# Substitutions in a minibinder against a ribosomal protein S5 domain 2-type protein

The target is a ribosomal protein S5 domain 2-type protein from Gigasporaceae.

Target sequence: MASRKRPPSKIRTISIEPNYVNRDGSALFKFGDSAVVCSVNGPTEVKLRDEKVDKATIDVIFKPLVGLPGTKDKTHEYIIRSTVESVIKSNLYPRTLIQIVCQVMMDDGNILATAINATTYALMNAGVEMKDIAVAVACIVNKDGNILIDPELREIEKAQSYHTFAFSKTSFGLLFCESTGLFTEEQYFECYAICKIAAQEIIDKIRMKIQLDLT

Starting binder sequence: MEKVDLEKELEKLKELLKGHEIALEPPKEKPASDDLTPIKFRIIGDNITEEQYRRFASLVNDISRRYNRSQ

This is the structural model for those sequences.
Amino acid sequence: MASRKRPPSKIRTISIEPNYVNRDGSALFKFGDSAVVCSVNGPTEVKLRDEKVDKATIDVIFKPLVGLPGTKDKTHEYIIRSTVESVIKSNLYPRTLIQIVCQVMMDDGNILATAINATTYALMNAGVEMKDIAVAVACIVNKDGNILIDPELREIEKAQSYHTFAFSKTSFGLLFCESTGLFTEEQYFECYAICKIAAQEIIDKIRMKIQLDLT
Amino acid sequence: MEKVDLEKELEKLKELLKGHEIALEPPKEKPASDDLTPIKFRIIGDNITEEQYRRFASLVNDISRRYNRSQ
């Protein structure tokens, strides 16, 4: 099998299409062929049992490419909700519901990060007030011990370990990380460092796209 | 060698990162090398600093090594 043509620290081409579906906000976000559509409805009416007096209720549905959501997809829902709850100004929307739906359109690896980034853009596209911007990216440690950022599915399938990180824009503080597989302590720190650098590039692409869409 | 209690170690990590959600999962298979970290983990929170991350990562690696040796 051919080795990666991309440099190890190079993310795939980012593509963002706002207003992708007819909702209060939406976006298609792509890392190369990995694509997630996120739609946002709200703030809107919330059921009394789910109502929060002092903030919005945030609901996330994560839909896989095919079939019904399984345990993995429910974990993705939880991660996405928890990550964006930390950056939404939810106190501005008491007693309301913000509904987020992520639909995988194509999975070529790094799909949770793709979904987080799609959600970030869709929330801004919906006009939801944000106290910060969350971006995410994954990397792997391959069997040769090399760190490859934004891995394709074929690279993930052969990987020694797989790591996903989410960062805030303002402080580049870590909002979320998940690590699985086999890795050394040095590899783990290197993964964090390379993903933090890539997060800055992703933020820059999002900022540029927002600016273009306003013109 | 004393058996490592992941739940007890998780409580120690929760004190380090108050206000953050932490999950540790035992490995599915024993690693070939003691320097490999096989324990799956997840942190969710707000603005974990680089210093907090480094301290957390170092502790997780230590816990993983002790856990693997005790199994």
């Amino acid at each position: 099998m051919a080795s990666r043509k991309r440099p190890p620290s190079k993310i795939r081409t980012i593509s963002i299409e706002p207003n992708y579906v007819n909702r209060d906000g939406s976006a298609l976000f792509k890392f190369g062929d990995s694509a997630v559509v996120c739609s946002v409805n709200g703030p809107t009416e919330v059921k009394l049992r789910d109502e929060k007096v002092d903030k919005a209720t945030i609901d996330v549905i994560f839909k896989p490419l095919v079939g019904l959501p399984g345990t993995k997809d429910k974990t993705h829902e939880y991660i996405i909700r928890s990550t964006v709850e930390s950056v939404i100004k939810s106190n501005l929307y008491p007693r309301t519901l913000i509904q987020i739906v992520c639909q995988v359109m194509m999975d070529d690896g790094n799909i949770l990060a793709t979904a987080i980034n799609a959600t970030t853009y869709a929330l801004m596209n919906a006009g939801v007030e944000m106290k910060d911007i969350a971006v995410a990216v994954a990397c792997i440690v391959n069997k040769d011990g090399n760190i490859l950022i934004d891995p394709e599915l074929r690279e993930i399938e052969k990987a020694q370990s797989y790591h996903t990180f989410a960062f805030s824009k303002t402080s580049f503080g870590l909002l979320f990380c998940e690590s699985t597989g086999l890795f050394t302590e040095e590899q783990y720190f290197e993964c964090y460092a390379i993903c933090k650098i890539a997060a800055q590039e992703i933020i820059d692409k999002i900022r540029m796209k927002i600016q273009l869409d306003l013109t | 060698m004393e058996k490592v209690d992941l739940e007890k170690e998780l409580e120690k990590l929760k004190e380090l990162l108050k206000g953050h959600e932490i999950a540790l999962e035992p490995p599915k298979e024993k690693p070939a090398s003691d320097d490999l970290t096989p324990i799956k983990f997840r942190i969710i929170g707000d603005n974990i600093t680089e210093e907090q991350y480094r301290r957390f990562a170092s502790l997780v690696n230590d816990i993983s090594r002790r856990y693997n040796r005790s199994q």

All structures and changes in binding described here are computed predictions, unconfirmed by measurement.

## Leu36→Glu, Tyr53→Phe and Asn61→Gln

How does a variant with Leu36→Glu in a binder loop, plus Tyr53→Phe and Asn61→Gln in its second helix, compare with the starting design?

Prediction: The modelled interaction gets stronger, and this variant becomes the reference. Phe53 keeps tyrosine's contacts with target Phe165, Leu174, Tyr188 and Tyr192 and adds Phe189. Shedding a hydroxyl plausibly suits these largely nonpolar surroundings. Glu36 retains target Leu182 but loses Phe183, while Gln61 meets target Glu185 as asparagine did. Since the substitutions arrive together, none can take the credit alone.

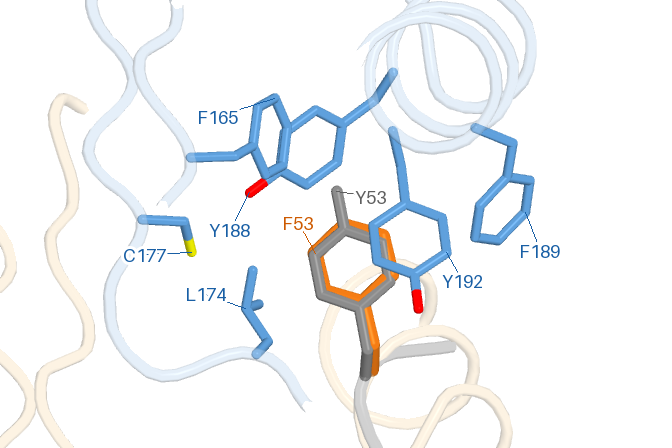
Tyr53→Phe is shown with the old side chain in gray, the new one in orange, and target Phe165, Leu174, Cys177, Tyr188, Phe189 and Tyr192 in blue. In every panel, a dashed line is a polar contact in that particular model; the text counts only contacts that most of the models share.

## Glu21→Thr

What follows from Glu21→Thr in the binder's first strand?

Prediction: The variant is a poorer predicted binder, so the reference stays. Glu21 lies against Tyr78 on a target helix and hydrogen-bonds to it, whereas threonine only grazes that residue. The shorter side chain probably lacks the reach to make the bond.

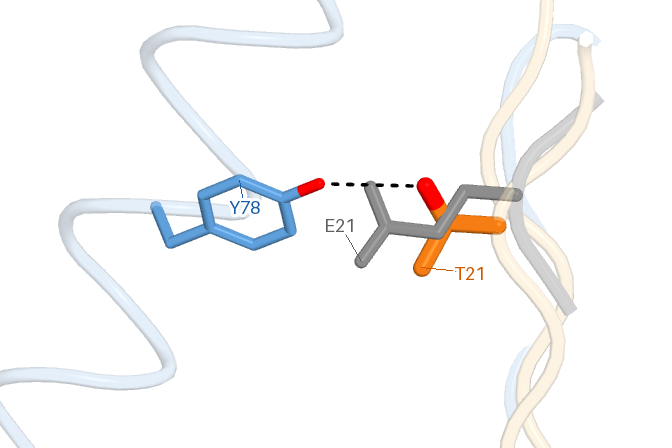
Glu21→Thr is shown beside target Tyr78.

## Lys30→Arg

Does Lys30→Arg, in a binder loop, make a difference?

Prediction: The modelled interaction is essentially unchanged, and Lys30 is kept. Both side chains are long and positively charged, and both only brush target Leu182, so the exchange offers the target little that is new.

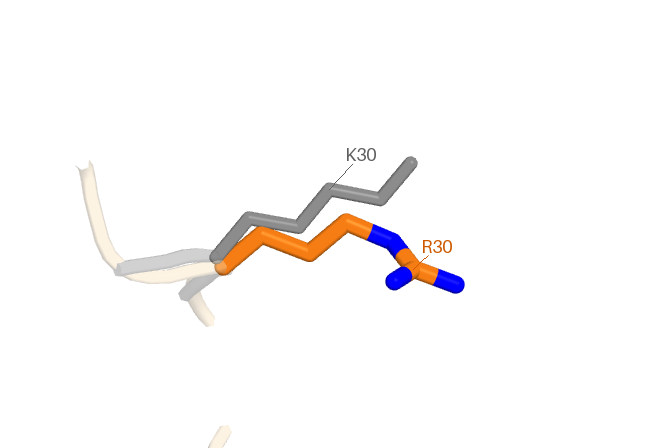
Lys30→Arg is shown with no target residue close enough to draw.

## His20→Tyr

How does the binder fare with His20→Tyr, in the loop just before its first strand?

Prediction: The modelled interface improves, making this variant the reference. Neither residue has a lasting contact with the target. Elsewhere, binder Gln61 comes to rest against target Phe183, while binder Thr37 loses its hydrogen bonds to that residue and Glu21 its packing against target Tyr78. These shifts do not explain the gain, which may be indirect.

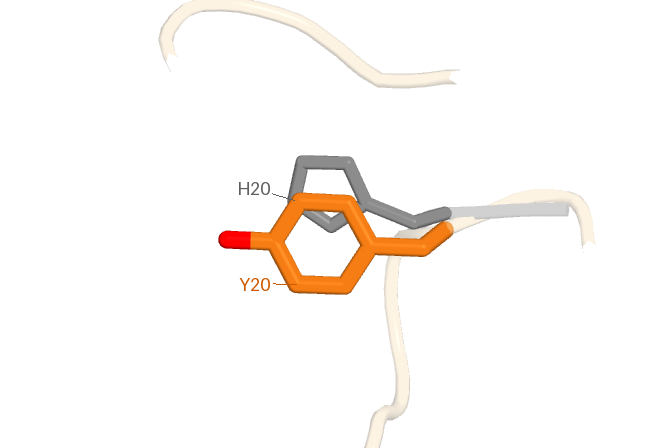
His20→Tyr is shown with no target residue in drawing range.

## Lys30→Glu

What happens when Lys30→Glu reverses the charge at this binder loop position?

Prediction: The variant is about as good a predicted binder as the reference, which stands. Neither side chain engages the target consistently. Binder Gln61 trades target Phe183 for Thr184, and binder Glu21 and Ile43 settle against target Tyr78 and Cys177, with no net benefit. Charge at position 30 appears to matter little.

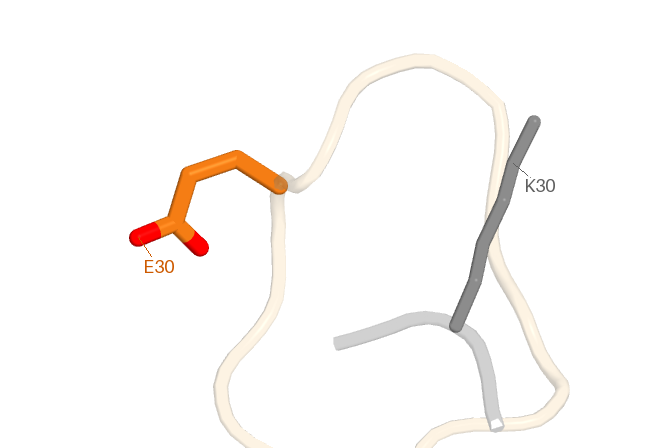
Lys30→Glu is shown with the old binder laid onto the new pose and no target residue near enough to draw.

## Pro38→Gly

What is the effect of Pro38→Gly, in the loop leading into the binder's second strand?

Prediction: The modelled interaction gets much stronger, and the variant becomes the reference. Proline rests on Gly181 in a target loop, while glycine only skims Gly181 and Leu182. The gains lie nearby: binder Glu29 and Pro31 now meet target Leu182, and binder Thr37 recovers its backbone hydrogen bond with target Phe183, although Gln61 lets go of that residue. Proline's ring restricts the backbone, so glycine's freedom may let the two loops fit together better.

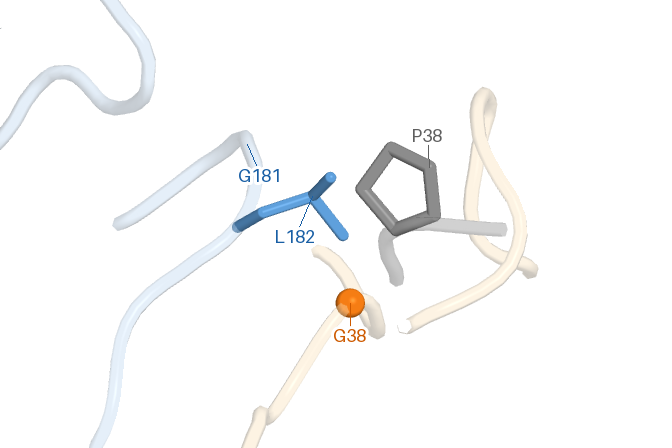
Pro38→Gly is shown next to target Gly181 and Leu182.

## Ala23→Glu

How does Ala23→Glu in the binder's first strand compare with the reference?

Prediction: The substitution is computed to be neutral and is not carried forward. Alanine makes no persistent contact with the target, and glutamate, despite its length and charge, finds no partner there either.

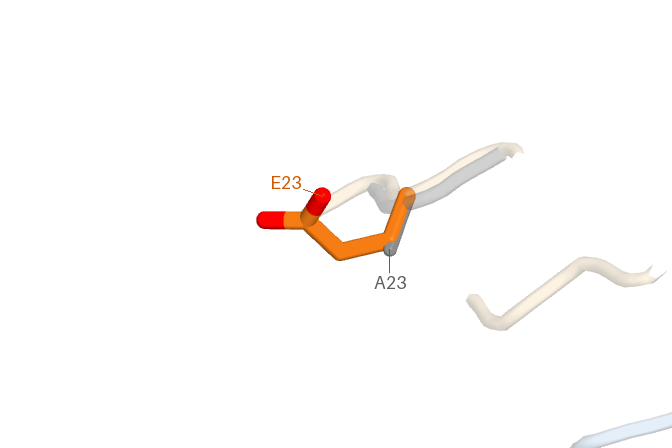
Ala23→Glu is shown without target residues, as none is close enough.

## Gln52→Glu

Does Gln52→Glu in the binder's second helix alter the result?

Prediction: The modelled interface holds about level, and Gln52 stays. The substitution adds charge with little change in shape, at a position where neither residue holds on to the target. Binder Arg42 loses contact with target Phe176, at no evident cost.

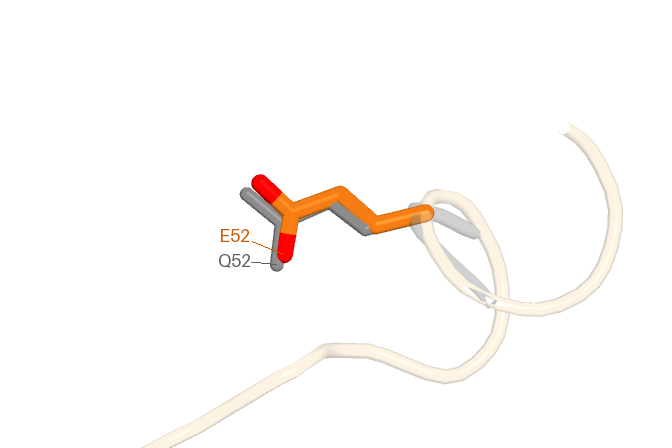
Gln52→Glu is shown with no target residue nearby to draw.

## Arg42→Tyr, Ile48→Tyr and Phe53→Ile

What comes of combining Arg42→Tyr in the binder's second strand, Ile48→Tyr in the following loop and Phe53→Ile in its second helix?

Prediction: The modelled interface deteriorates sharply, and the reference is retained. Tyr42 touches target Tyr78 and Glu178, but gives up arginine's salt bridge to Glu178 and its contacts with Ile79 and Phe176. Tyr48 preserves the backbone hydrogen bond and packing with target Leu174. Ile53 no longer reaches target Phe165 or Cys177.

The salt bridge from binder Glu50 to target Lys196 also disappears, as does the hydrogen bond from binder Ser58 to target Glu185. Losing arginine's charge pairing is a plausible cause, but this variant cannot separate the substitutions.

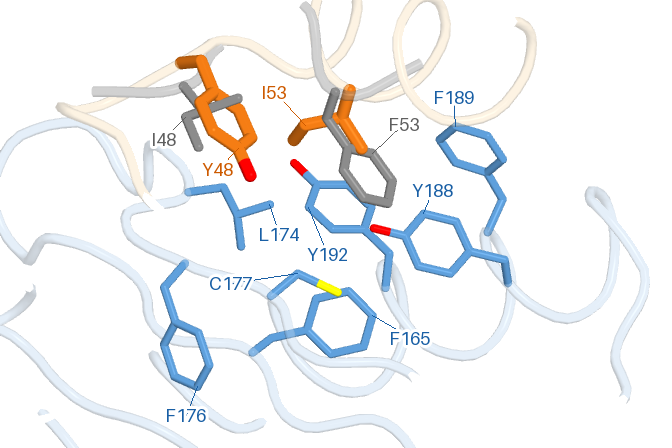
Phe53→Ile and Ile48→Tyr are shown among target Phe165, Leu174, Phe176, Cys177, Tyr188, Phe189 and Tyr192.

## Phe41→Lys

How does the design respond to Phe41→Lys in the binder's second strand?

Prediction: The modelled interaction is about as strong as before, and Phe41 is kept. Lysine maintains the backbone hydrogen bond to target Ser179 and contacts with Phe183 and Tyr188, though it no longer packs against Ser179. Its hydrocarbon stem may partly stand in for the ring. Binder Arg42 loses target Phe176 and binder Glu50 its salt bridge to target Lys196, without a clear penalty.

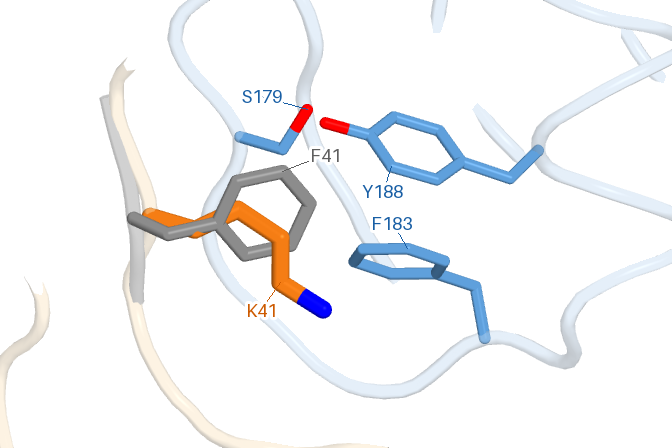
Phe41→Lys is shown with target Ser179, Phe183 and Tyr188.

## Asp35→Glu, Glu36→Tyr and Arg54→Leu

What do Asp35→Glu and Glu36→Tyr in a binder loop do together with Arg54→Leu in its second helix?

Prediction: The combination is computed to be roughly neutral, so none of it is adopted. Glu35 sits against target Thr184, and Tyr36 against Leu182, Phe183 and Thr184, where their predecessors make only glancing contact. Leu54 meets target Phe189 as arginine does. Binder Asp46 gains target Ser86, but binder Phe53 loses target Phe189 and Ser58 its hydrogen bond to target Glu185. Gains and losses may cancel, or each may be small.

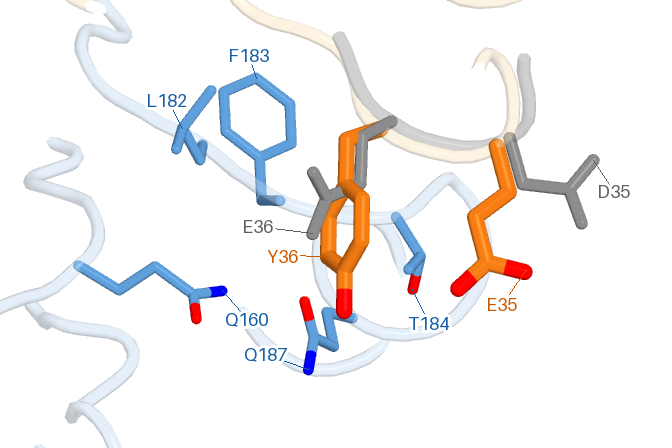
Glu36→Tyr and Asp35→Glu are shown near target Gln160, Leu182, Phe183, Thr184 and Gln187.

## Glu36→Asp

What happens when Glu36→Asp shortens this side chain in the binder's loop?

Prediction: The substitution is computed to be unfavorable, and Glu36 remains. Glutamate lightly touches target Gln160, Leu182, Phe183 and Thr184, while aspartate brushes just Phe183 and Thr184. Such faint contacts explain little. A charge held closer to the backbone may disturb the loop's shape or sit poorly beside the target.

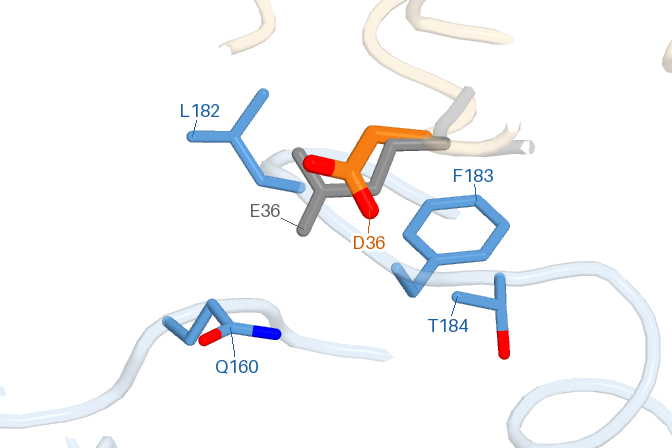
Glu36→Asp is shown alongside target Gln160, Leu182, Phe183 and Thr184.

## Phe53→Leu

How does Phe53→Leu in the binder's second helix turn out?

Prediction: This variant is a better predicted binder and becomes the reference. Leucine keeps target Leu174, Tyr188, Phe189 and Tyr192 but gives up Phe165 and Cys177. The Glu50 salt bridge and Ser58 hydrogen bond from binder to target are also lost, so the contacts alone do not explain the gain.

Leucine may fit between the target's strand and helix with less strain than a ring. Isoleucine touches the same residues, but it branches next to the backbone, which suits helices less well, and its variant carries other substitutions.

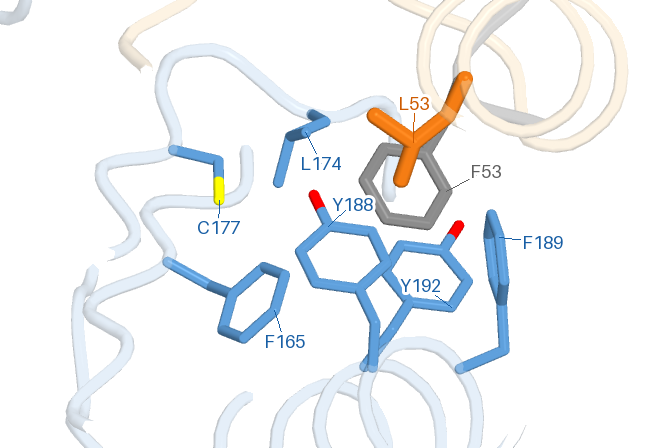
Phe53→Leu is shown among target Phe165, Leu174, Cys177, Tyr188, Phe189 and Tyr192.

## Phe41→Met

What does Phe41→Met do in the binder's second strand?

Prediction: The modelled interface neither improves nor deteriorates appreciably, and the reference stays. Methionine reproduces the backbone hydrogen bond to target Ser179 and the contacts with Ser179, Phe183 and Tyr188. Together with the lysine result, this suggests that a long, flexible side chain can replace the ring.

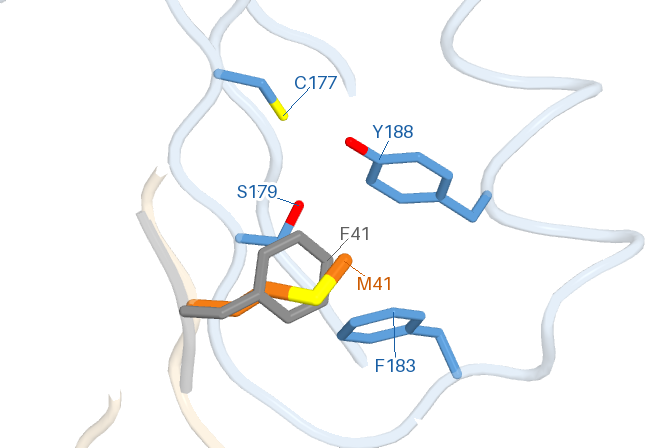
Phe41→Met is shown with target Cys177, Ser179, Phe183 and Tyr188.

## Glu36→Thr

How does Glu36→Thr in the binder's loop compare with the reference?

Prediction: The modelled interaction hardly changes, so Glu36 is kept. Threonine makes firmer contact with target Leu182 and Phe183 than glutamate does, to no clear advantage. Because threonine is also short, length alone is unlikely to explain the aspartate result.

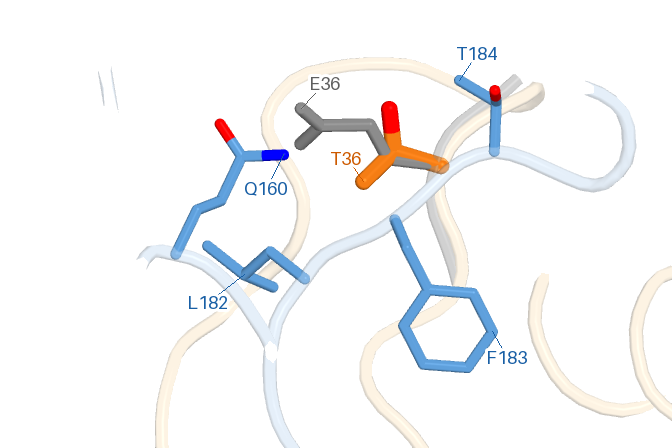
Glu36→Thr is shown near target Gln160, Leu182, Phe183 and Thr184.

## The resulting design

The best design carries His20→Tyr, Leu36→Glu, Pro38→Gly, Tyr53→Leu (by way of phenylalanine) and Asn61→Gln. It is a far better predicted binder than the starting design, and its interface is modelled with confidence.

Final binder sequence: MEKVDLEKELEKLKELLKGYEIALEPPKEKPASDDETGIKFRIIGDNITEEQLRRFASLVQDISRRYNRSQ

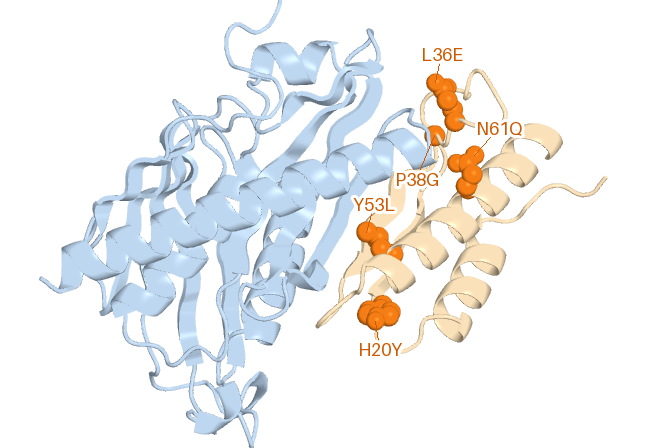
The final complex is shown with the target in pale blue, the binder in pale orange and the side chains that differ from the start as orange spheres.

## What this target wants from a binder

The predictions favor a binder that pairs with the target's exposed strand. Backbone hydrogen bonds join binder Phe41, Ile43, Gly45 and Ile48 to target Ser179, Cys177, Leu175 and Leu174, and binder Thr37 to target Phe183. Position 41 accepts phenylalanine, methionine or lysine. Arg42 supplies a positive partner for target Glu178, nonpolar Ile44 covers target Tyr78, Ser82 and Phe176, and Asn47 hydrogen-bonds to target Ser171. At position 21, glutamate that can reach target Tyr78 is favored over threonine.

The target's aromatic patch of Tyr188, Phe189 and Tyr192 is met by binder Glu50, Leu53, Arg54 and Ala57, with leucine preferred to phenylalanine at 53. Glycine at 38 is strongly favored over proline, probably because it helps the binder's loop settle against target Leu182 and Phe183. Tyrosine at 20 is favored for reasons the contacts leave open.

The predictions argue against aspartate at 36 and against combining Tyr42, Tyr48 and Ile53. The substitutions tried at positions 23, 30 and 52, which have little or no target contact, leave predicted binding about the same.